Q: A phenylalanine in a loop, flanked by leucines and acidic residues, marks this site on an NPCBM/NEW2 domain-containing protein from Streptomyces. The binder is an antibody Fv, numbered sequentially along each chain.

Target: MNSRSSVEIALNRQCTTFSAWAGVDGLSLFTDGAVRFSVYADGQRLWQSGALGYEDPAVAVQVSLAGRKSLRLVVEQAGPGRLPTLASWADAVISCR

Starting heavy and light chains: VH: EVQLVESGAEVKKPGSSVKVSCKASGGFELRIFYSWVRQAPGQGLEWMGGIIPLYGKTNYAQKFQGRVTITADRSTSTVYMELSGLRSEDTAVYYCARDSTRRIPIPLALWGRGTLVTVSS VL: QSVLTQPPSASGTPGQRVTISCSGSSSNIGRRNVYWYQQLPGTAPKLLIYRNNERPSGVPDRFSGSKSGTSASLAISGLRSEDEADYYCATIDTSLAEAVFGGGTKLTVL

The two are predicted to dock like this:
Amino acid sequence: MNSRSSVEIALNRQCTTFSAWAGVDGLSLFTDGAVRFSVYADGQRLWQSGALGYEDPAVAVQVSLAGRKSLRLVVEQAGPGRLPTLASWADAVISCR
Amino acid sequence: EVQLVESGAEVKKPGSSVKVSCKASGGFELRIFYSWVRQAPGQGLEWMGGIIPLYGKTNYAQKFQGRVTITADRSTSTVYMELSGLRSEDTAVYYCARDSTRRIPIPLALWGRGTLVTVSS
Amino acid sequence: QSVLTQPPSASGTPGQRVTISCSGSSSNIGRRNVYWYQQLPGTAPKLLIYRNNERPSGVPDRFSGSKSGTSASLAISGLRSEDEADYYCATIDTSLAEAVFGGGTKLTVL
């Protein structure tokens, strides 16, 4: 079963950047779980990771949000695992006025 | 620098329980596994189980299921392992180990010095 | 029986290359990374190789790892007397949901 989760954040054109470390939580150590991270602004994909499992180094992301009305952070299953894979946007920062 | 220090050596009678502590200094990462690994005299390493302190989520090796309890106390940066129903075969050095940082995750990357638990009558 | 199989012993003379094998299955080595640990007499295990073939800072490049299929190998080139130790392979077994170790290999430097 493939699953996808997302969070949408209103920016009101008041923000300049989004940065974070995308990585899989230790809860997935004993599973084959993997996920793919994506960042969208106003429906446009700005960035996407490869498939990441727990043993993969976390990936840094930084994207411009200048002029954007909304930000959507997406995590979706990308591996053969049958169990949910927990993932996080660590040290996530949206810089706004 | 992170260091893991287990509690001191103990001598226990068969049928009793032992609770060993592992105090982390230099940082207590909450989203990684802290594991207990034991080594009987002249024998190899055996993974017993582990815990992720943030969630309290535990995994136990089937061999120890039902006898081992692993807990974490975030306020004291300490992980505990309790083994019940002790037998002479449980005489071993017990190691605390942890994964590396979440950004470059490496299972069982950092080890404590170990502590001897002797089970004798 | 260990989930991962290693030869119980290995030997070599100073300057030689020695390899230590580690045999597993599709539920462990076949799908997850292999780690190697060195245990000097009377000490705690120390991480030697991670993610199949990578070395932590401070581990000399004469230690190397490899993985093929469901098997892994640790190679030590330029063997030195201080390499005399026990060596363990380890990985994650996703069928058992456990970290698993090989039985260990006692390396003797002659």

A: Every structure and binding outcome here is a computed estimate, with nothing measured. Each variant is compared with the template, the best design so far.

Q: True or false: affinity rises with serine in place of heavy Asp99, lysine for heavy Arg103, phenylalanine for light Arg32 and leucine for light Ile92.

A: False; predicted affinity falls sharply. In the template, Asp99 hydrogen-bonds to target Tyr54, Arg103 and Arg32 pair with target Asp91 and Glu55, and Ile92 lies against target Leu29 and Phe30. The variant has no reliable placement, so the cause is unclear.

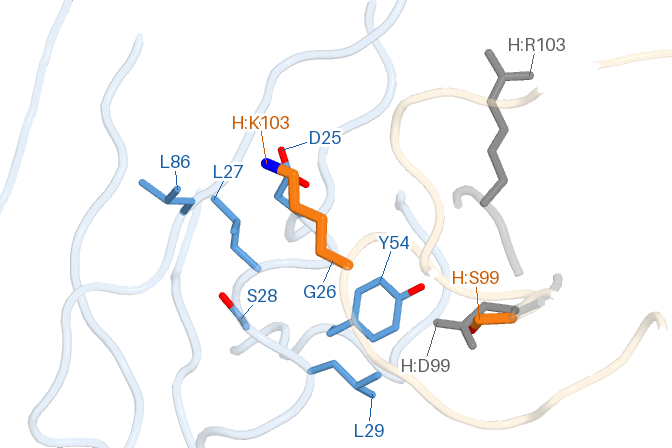
Heavy Lys103 and Ser99 overlaid on the earlier pose near target Leu29 and Tyr54, with old side chains gray, new ones orange and the target blue. Each close-up shows one of several predicted models, with close polar atoms joined by dashes; the text goes by what most predictions agree on, which may be fewer bonds.

Q: Is the complex more or less stable with tryptophan in place of heavy Asp99, valine for heavy Pro107, glutamate for light Tyr35 and valine for light Ala97?

A: Less stable, by prediction. Trp99 trades a hydrogen bond for packing on target Leu29 and Tyr54, Val97 rests on target Phe30, and Val107 remains peripheral. Glu35 loses tyrosine's bond to target Glu55 and may repel that acid.

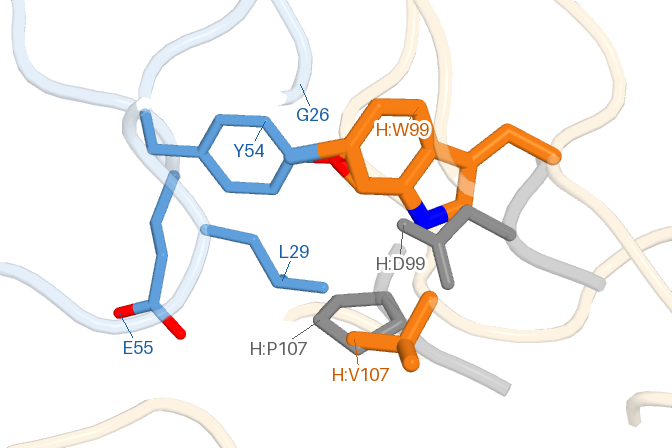
Heavy Trp99 and Val107 near target Leu29, Tyr54 and Glu55.

Q: Does binding get worse or better with phenylalanine in place of heavy Arg103, lysine for heavy Pro105 and leucine for light Ala99?

A: Better, the prediction says, and this becomes the template. In heavy CDR3, Phe103 keeps the backbone bond to target Ala58 and packs against it and Trp21, while heavy Arg102 takes over the salt bridge to target Asp91. Lys105 adds hydrogen bonds, unavailable to proline, to the backbone of target Val24 and Tyr54. Leu99 hardly meets the target.

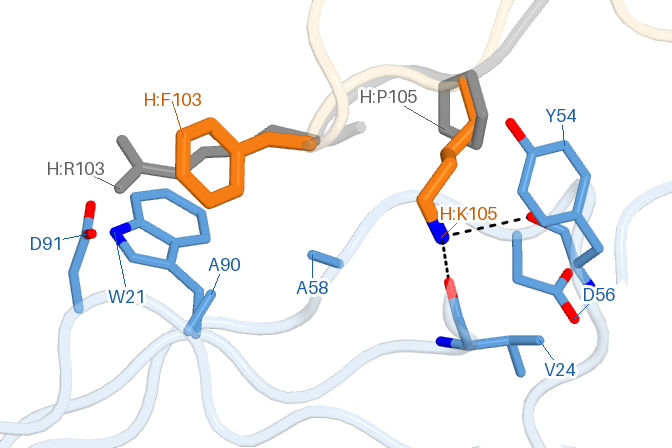
Heavy Phe103 and Lys105 among target Trp21, Val24, Tyr54 and Ala58.

Q: Explain how binding changes with valine in place of heavy Ile52, asparagine for heavy Phe103 and tyrosine for light Asn33.

A: Modelled binding erodes badly. The shorter Val52, in heavy CDR2, no longer reaches target Leu27. Asn103 keeps phenylalanine's contacts but offers less nonpolar surface. Tyr33 swaps a backbone bond with target Glu55 for a bond to Asp56. Any of these could contribute.

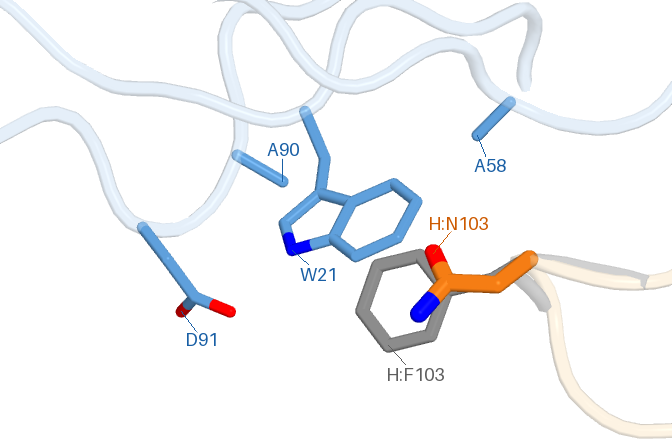
Heavy Asn103 beside target Trp21 and Ala58.

Q: True or false: affinity improves with tyrosine in place of heavy Phe33, leucine for light Arg31, proline for light Arg32 and leucine for light Ala97.

A: False; computed affinity drops steeply. Tyr33 adds contact with target Gly26, and Leu97 stays on Phe30. But light CDR1 loses its salt bridges to target Asp32 and Glu55 and its bonds to the Leu29 and Thr31 backbone, the likeliest cost on this acidic surface.

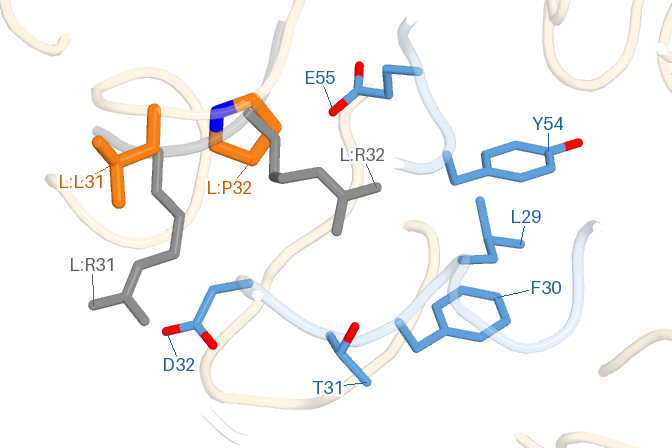
Light Leu31 and Pro32 near target Thr31, Asp32 and Glu55.

Q: What happens to the complex's stability with methionine in place of heavy Tyr55, phenylalanine for light Tyr35 and serine for light Thr94?

A: It is predicted to be much lower. Without tyrosine hydroxyls, Met55 and Phe35 lose hydrogen bonds to target Asp25 and Glu55 respectively. Ser94, in light CDR3, only grazes target Phe30 and Asp32, where threonine packs on both and bonds to the acid.

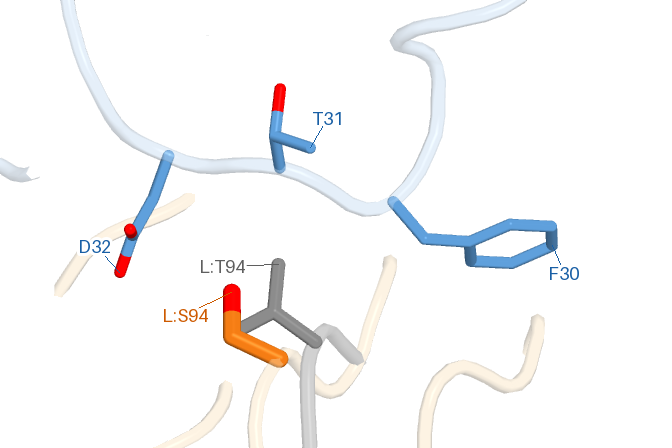
Light Ser94 near target Phe30 and Asp32.

Q: Is binding worse or better with glutamate in place of heavy Ile52, methionine for heavy Asn59 and arginine for light Thr94?

A: Far worse, in the model. Arg94 gains a salt bridge to target Asp32 but leaves Phe30, which Met59 still touches. Glu52 gives up the packing on target Gly26 and Leu27, a nonpolar patch that probably suits a charge poorly.

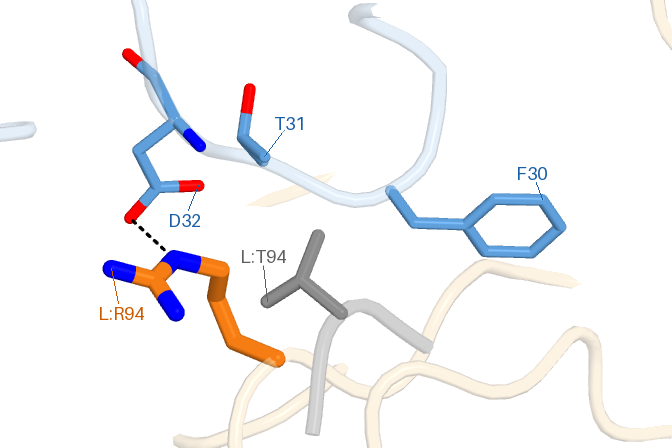
Light Arg94 by target Thr31 and Asp32.

Q: Describe the effect of proline in place of heavy Arg102, glutamine for heavy Ile104, and prolines for heavy Lys105 and light Ala97.

A: Predicted binding weakens greatly. Gln104 settles against target Pro57, and Pro97 stays on Phe30. However, Pro102 forfeits the salt bridge to target Asp91 and Pro105 the backbone bonds to Val24 and Tyr54, suggesting that these positive charges matter.

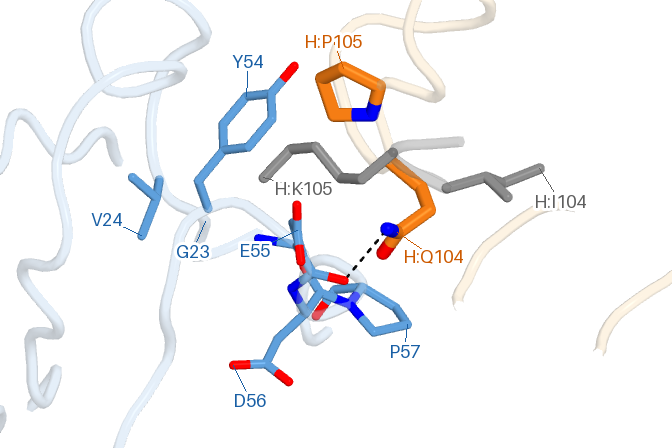
Heavy Gln104 and Pro105 near target Val24, Tyr54 and Pro57.

Q: True or false: affinity gains from phenylalanine in place of heavy Tyr55, tyrosine for heavy Asp99, glycine for light Ala97 and tryptophan for light Glu98.

A: False; expected affinity is far lower. Phe55 retains target Leu27 but loses Asp25, and Gly97 slips from Phe30, which Trp98 only brushes. Tyr99 packs on target Leu29 and Tyr54, apparently without compensating. The salt bridge from heavy Arg102 also disappears.

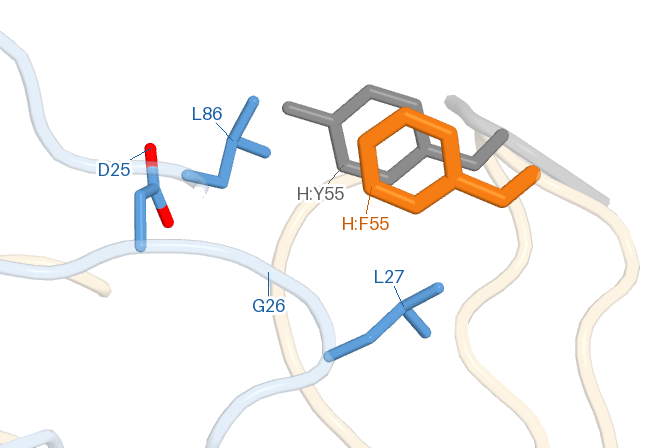
Heavy Phe55 near target Asp25 and Leu27.

Q: Would the complex be more or less stable with leucine in place of heavy Tyr55, arginine for heavy Lys57, isoleucine for light Arg31 and tryptophan for light Tyr35?

A: Much less stable, as computed. Arg57 rests on target Leu27 as lysine does. Leu55, Ile31 and Trp35 lose the polar links to target Asp25, Asp32 and Glu55 respectively, plausibly because nonpolar bulk serves carboxylates poorly.

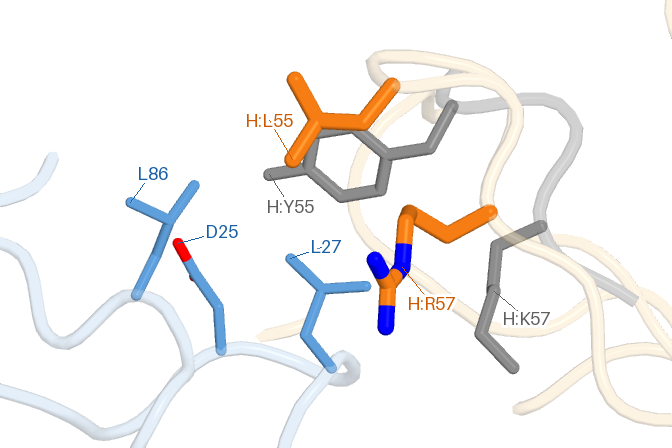
Heavy Leu55 and Arg57 near target Asp25 and Leu27.

Q: Does binding worsen or improve with isoleucine in place of heavy Phe103, arginine for heavy Lys105, tyrosine for light Asn33 and glutamate for light Asp93?

A: It worsens, by prediction. Ile103 and Arg105 preserve their predecessors' contacts, and Glu93 loses just a marginal one. Tyr33 again trades the target Glu55 backbone bond for Asp56, while light Thr94 loses its bond to target Asp32. The contacts single out no cause.

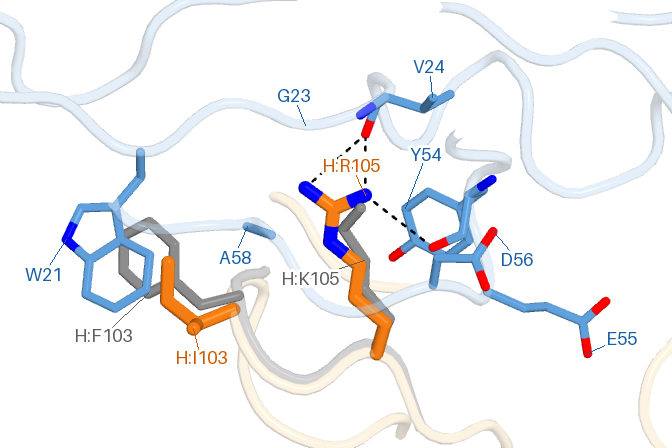
Heavy Ile103 and Arg105 among target Trp21, Val24, Tyr54 and Ala58.

Q: Explain what follows from proline in place of heavy Phe103, isoleucine for light Arg51, valine for light Thr94 and proline for light Ala97.

A: Modelled binding suffers heavily. Pro103 leaves target Trp21 and Ala58, and proline has no amide hydrogen for backbone pairing. Ile51, in light CDR2, loses target Pro57 and a bond to the Glu55 backbone. Val94 loses its contacts too, while Pro97 stays on target Phe30.

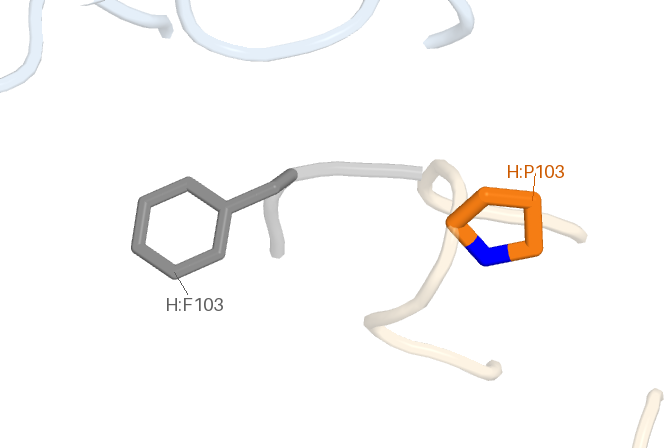
Heavy Pro103, with the old binder overlaid on the new pose and no target residue close enough to draw.

Q: True or false: affinity increases with tyrosine in place of heavy Phe33, leucine for heavy Ile52, serine for heavy Thr101 and glutamine for heavy Ile104.

A: True, predicted affinity rises, and this becomes the template. Tyr33, in heavy CDR1, gives up target Phe30 but hydrogen-bonds to the Gly26 backbone, a plausible gain that is absent from the earlier Tyr33 variant. Leu52 keeps the packing on target Gly26 and Leu27. Ser101 and Gln104 make little or no contact.

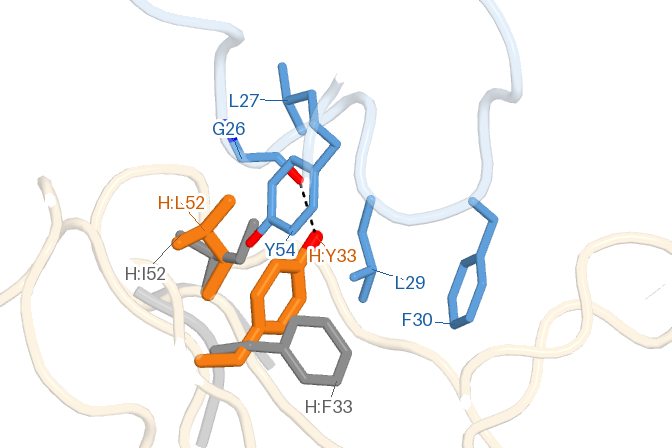
Heavy Tyr33 and Leu52 against target Gly26, Leu27 and Leu29.

Q: Is the complex more or less stable with arginine in place of heavy Asn59, lysine for heavy Arg102, phenylalanine for heavy Leu108 and serine for light Arg51?

A: More stable, in the model, so this is the new template. The longer Arg59 keeps target Phe30 and reaches the Leu27 backbone with a hydrogen bond, which may explain the gain. Lys102 preserves the salt bridge, and Phe108 makes no lasting contact. Ser51 releases target Pro57, which heavy Gln104 now covers.

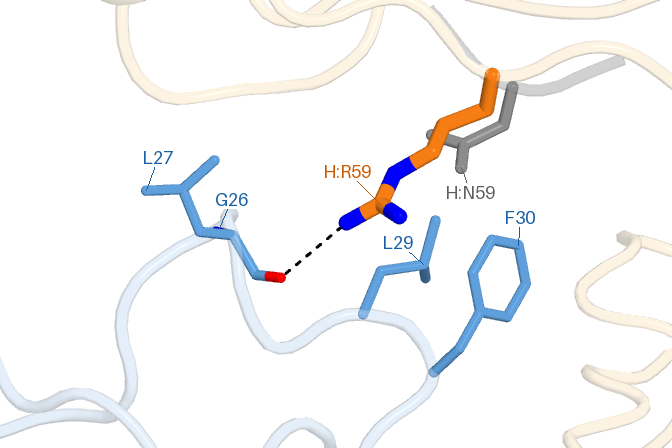
Heavy Arg59 beside target Leu27 and Phe30.

Q: Is binding worse or better with histidine in place of heavy Phe103, valine for light Thr94 and glutamate for light Ala97?

A: Most likely neither; the prediction is about level and the template stays. His103 offers another flat ring to target Trp21 and Ala58, and Glu97 still touches Phe30. Val94 loses the bond to target Asp32, so that bond may be dispensable.

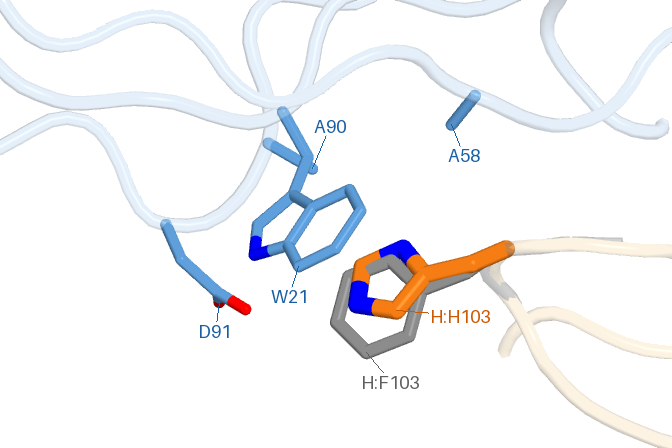
Heavy His103 beside target Trp21 and Ala58.

Q: Describe how binding responds to phenylalanine in place of heavy Leu52, tyrosines for heavy Lys105 and light Arg32, and tryptophan for light Tyr35.

A: Predicted binding deteriorates severely, leaving no trustworthy arrangement to inspect. The template's Lys105 bonds to the target Val24 backbone, and its Arg32 and Tyr35 hold target Glu55. Bulky rings may disrupt these links or crowd position 52.

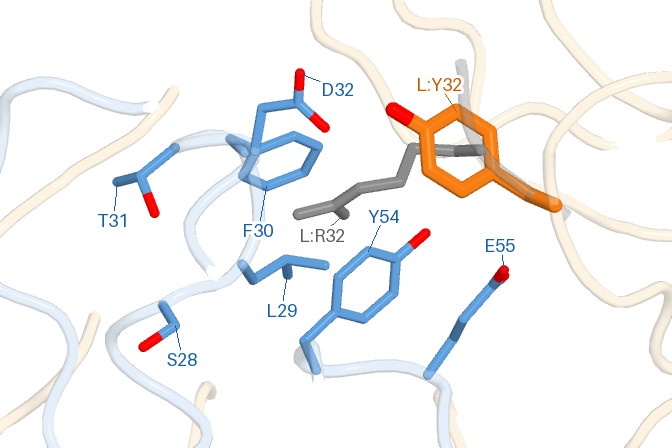
Light Tyr32 with target Leu29, Asp32 and Glu55.

Q: True or false: affinity benefits from phenylalanines in place of heavy Tyr33 and Tyr55, aspartate for light Tyr35 and glycine for light Asp93.

A: False; computed affinity falls a long way. The lost hydroxyls take with them the bonds to target Gly26, Asp25 and Glu55, and light Arg32 also loses its salt bridge to Glu55. Gly93 remains peripheral.

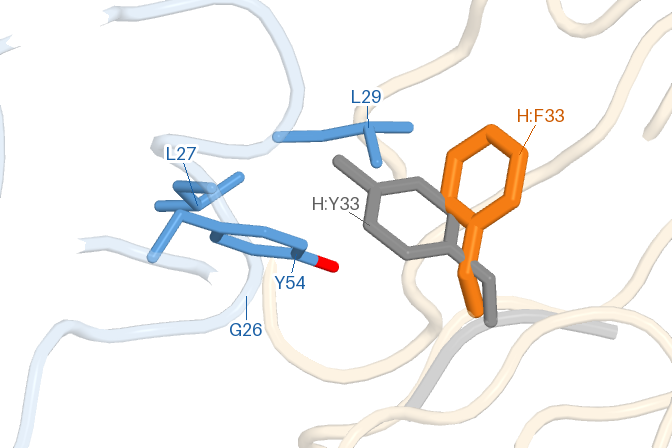
Heavy Phe33 near target Gly26 and Leu29.

Q: Would stability rise or fall with phenylalanine in place of heavy Tyr33, glycine for heavy Ser100, proline for heavy Lys105 and lysine for light Ala97?

A: It is expected to fall markedly. Phe33 and Pro105 lose their bonds to the target Gly26 and Val24 backbone, and heavy Arg59 loses its bond to Leu27, probably loosening the hold on this stretch. Gly100 makes no steady contact, and Lys97 stays on target Phe30.

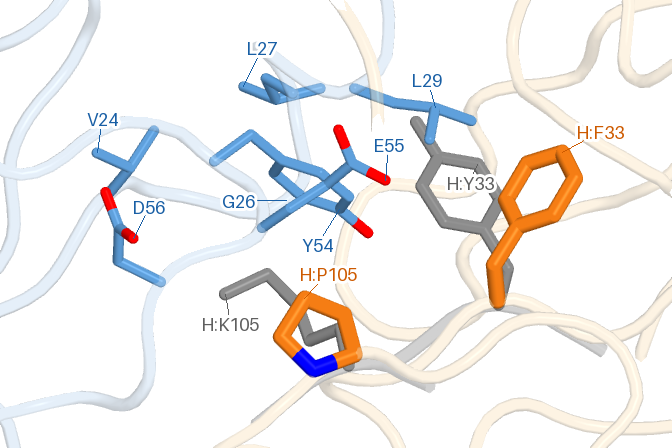
Heavy Phe33 and Pro105 near target Val24, Gly26 and Tyr54.

Q: Which design is best overall?

A: The template that introduces heavy Arg59, predicted to bind far better than the start. It also carries heavy Tyr33, Leu52, Ser101, Lys102, Phe103, Gln104, Lys105 and Phe108, with light Ser51 and Leu99.

Final sequences: VH: EVQLVESGAEVKKPGSSVKVSCKASGGFELRIYYSWVRQAPGQGLEWMGGILPLYGKTRYAQKFQGRVTITADRSTSTVYMELSGLRSEDTAVYYCARDSSKFQKIPFALWGRGTLVTVSS VL: QSVLTQPPSASGTPGQRVTISCSGSSSNIGRRNVYWYQQLPGTAPKLLIYSNNERPSGVPDRFSGSKSGTSASLAISGLRSEDEADYYCATIDTSLAELVFGGGTKLTVL

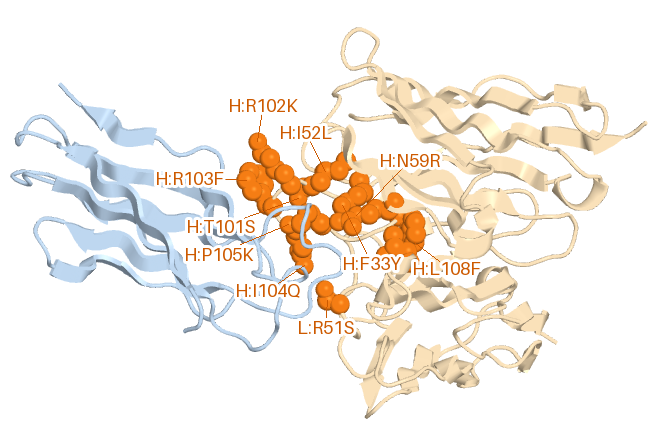
The final complex, target pale blue and binder pale orange, with side chains that differ from the start as orange spheres.

Q: What does this target want from a binder?

A: Replacements come in groups, so individual roles are inferences. The predictions favor positive or hydroxyl-bearing partners for the target's acids: heavy Tyr55 for Asp25, lysine or arginine at heavy 102 for Asp91, light Arg31 and Arg32 for Asp32, and light Arg32, Asn33 and Tyr35 for Glu55. They favor hydrogen-bond donors for the target backbone from Val24 to Leu27, namely heavy Lys105, Tyr33 and Arg59. For packing, they favor leucine or isoleucine at heavy 52 against target Leu27, light Ile92 against Leu29 and Phe30, and a flat ring at heavy 103 against Trp21.

They disfavor stripping those hydroxyls and charges, putting acids at heavy 52 or light 35, and placing proline at heavy 102, 103 or 105.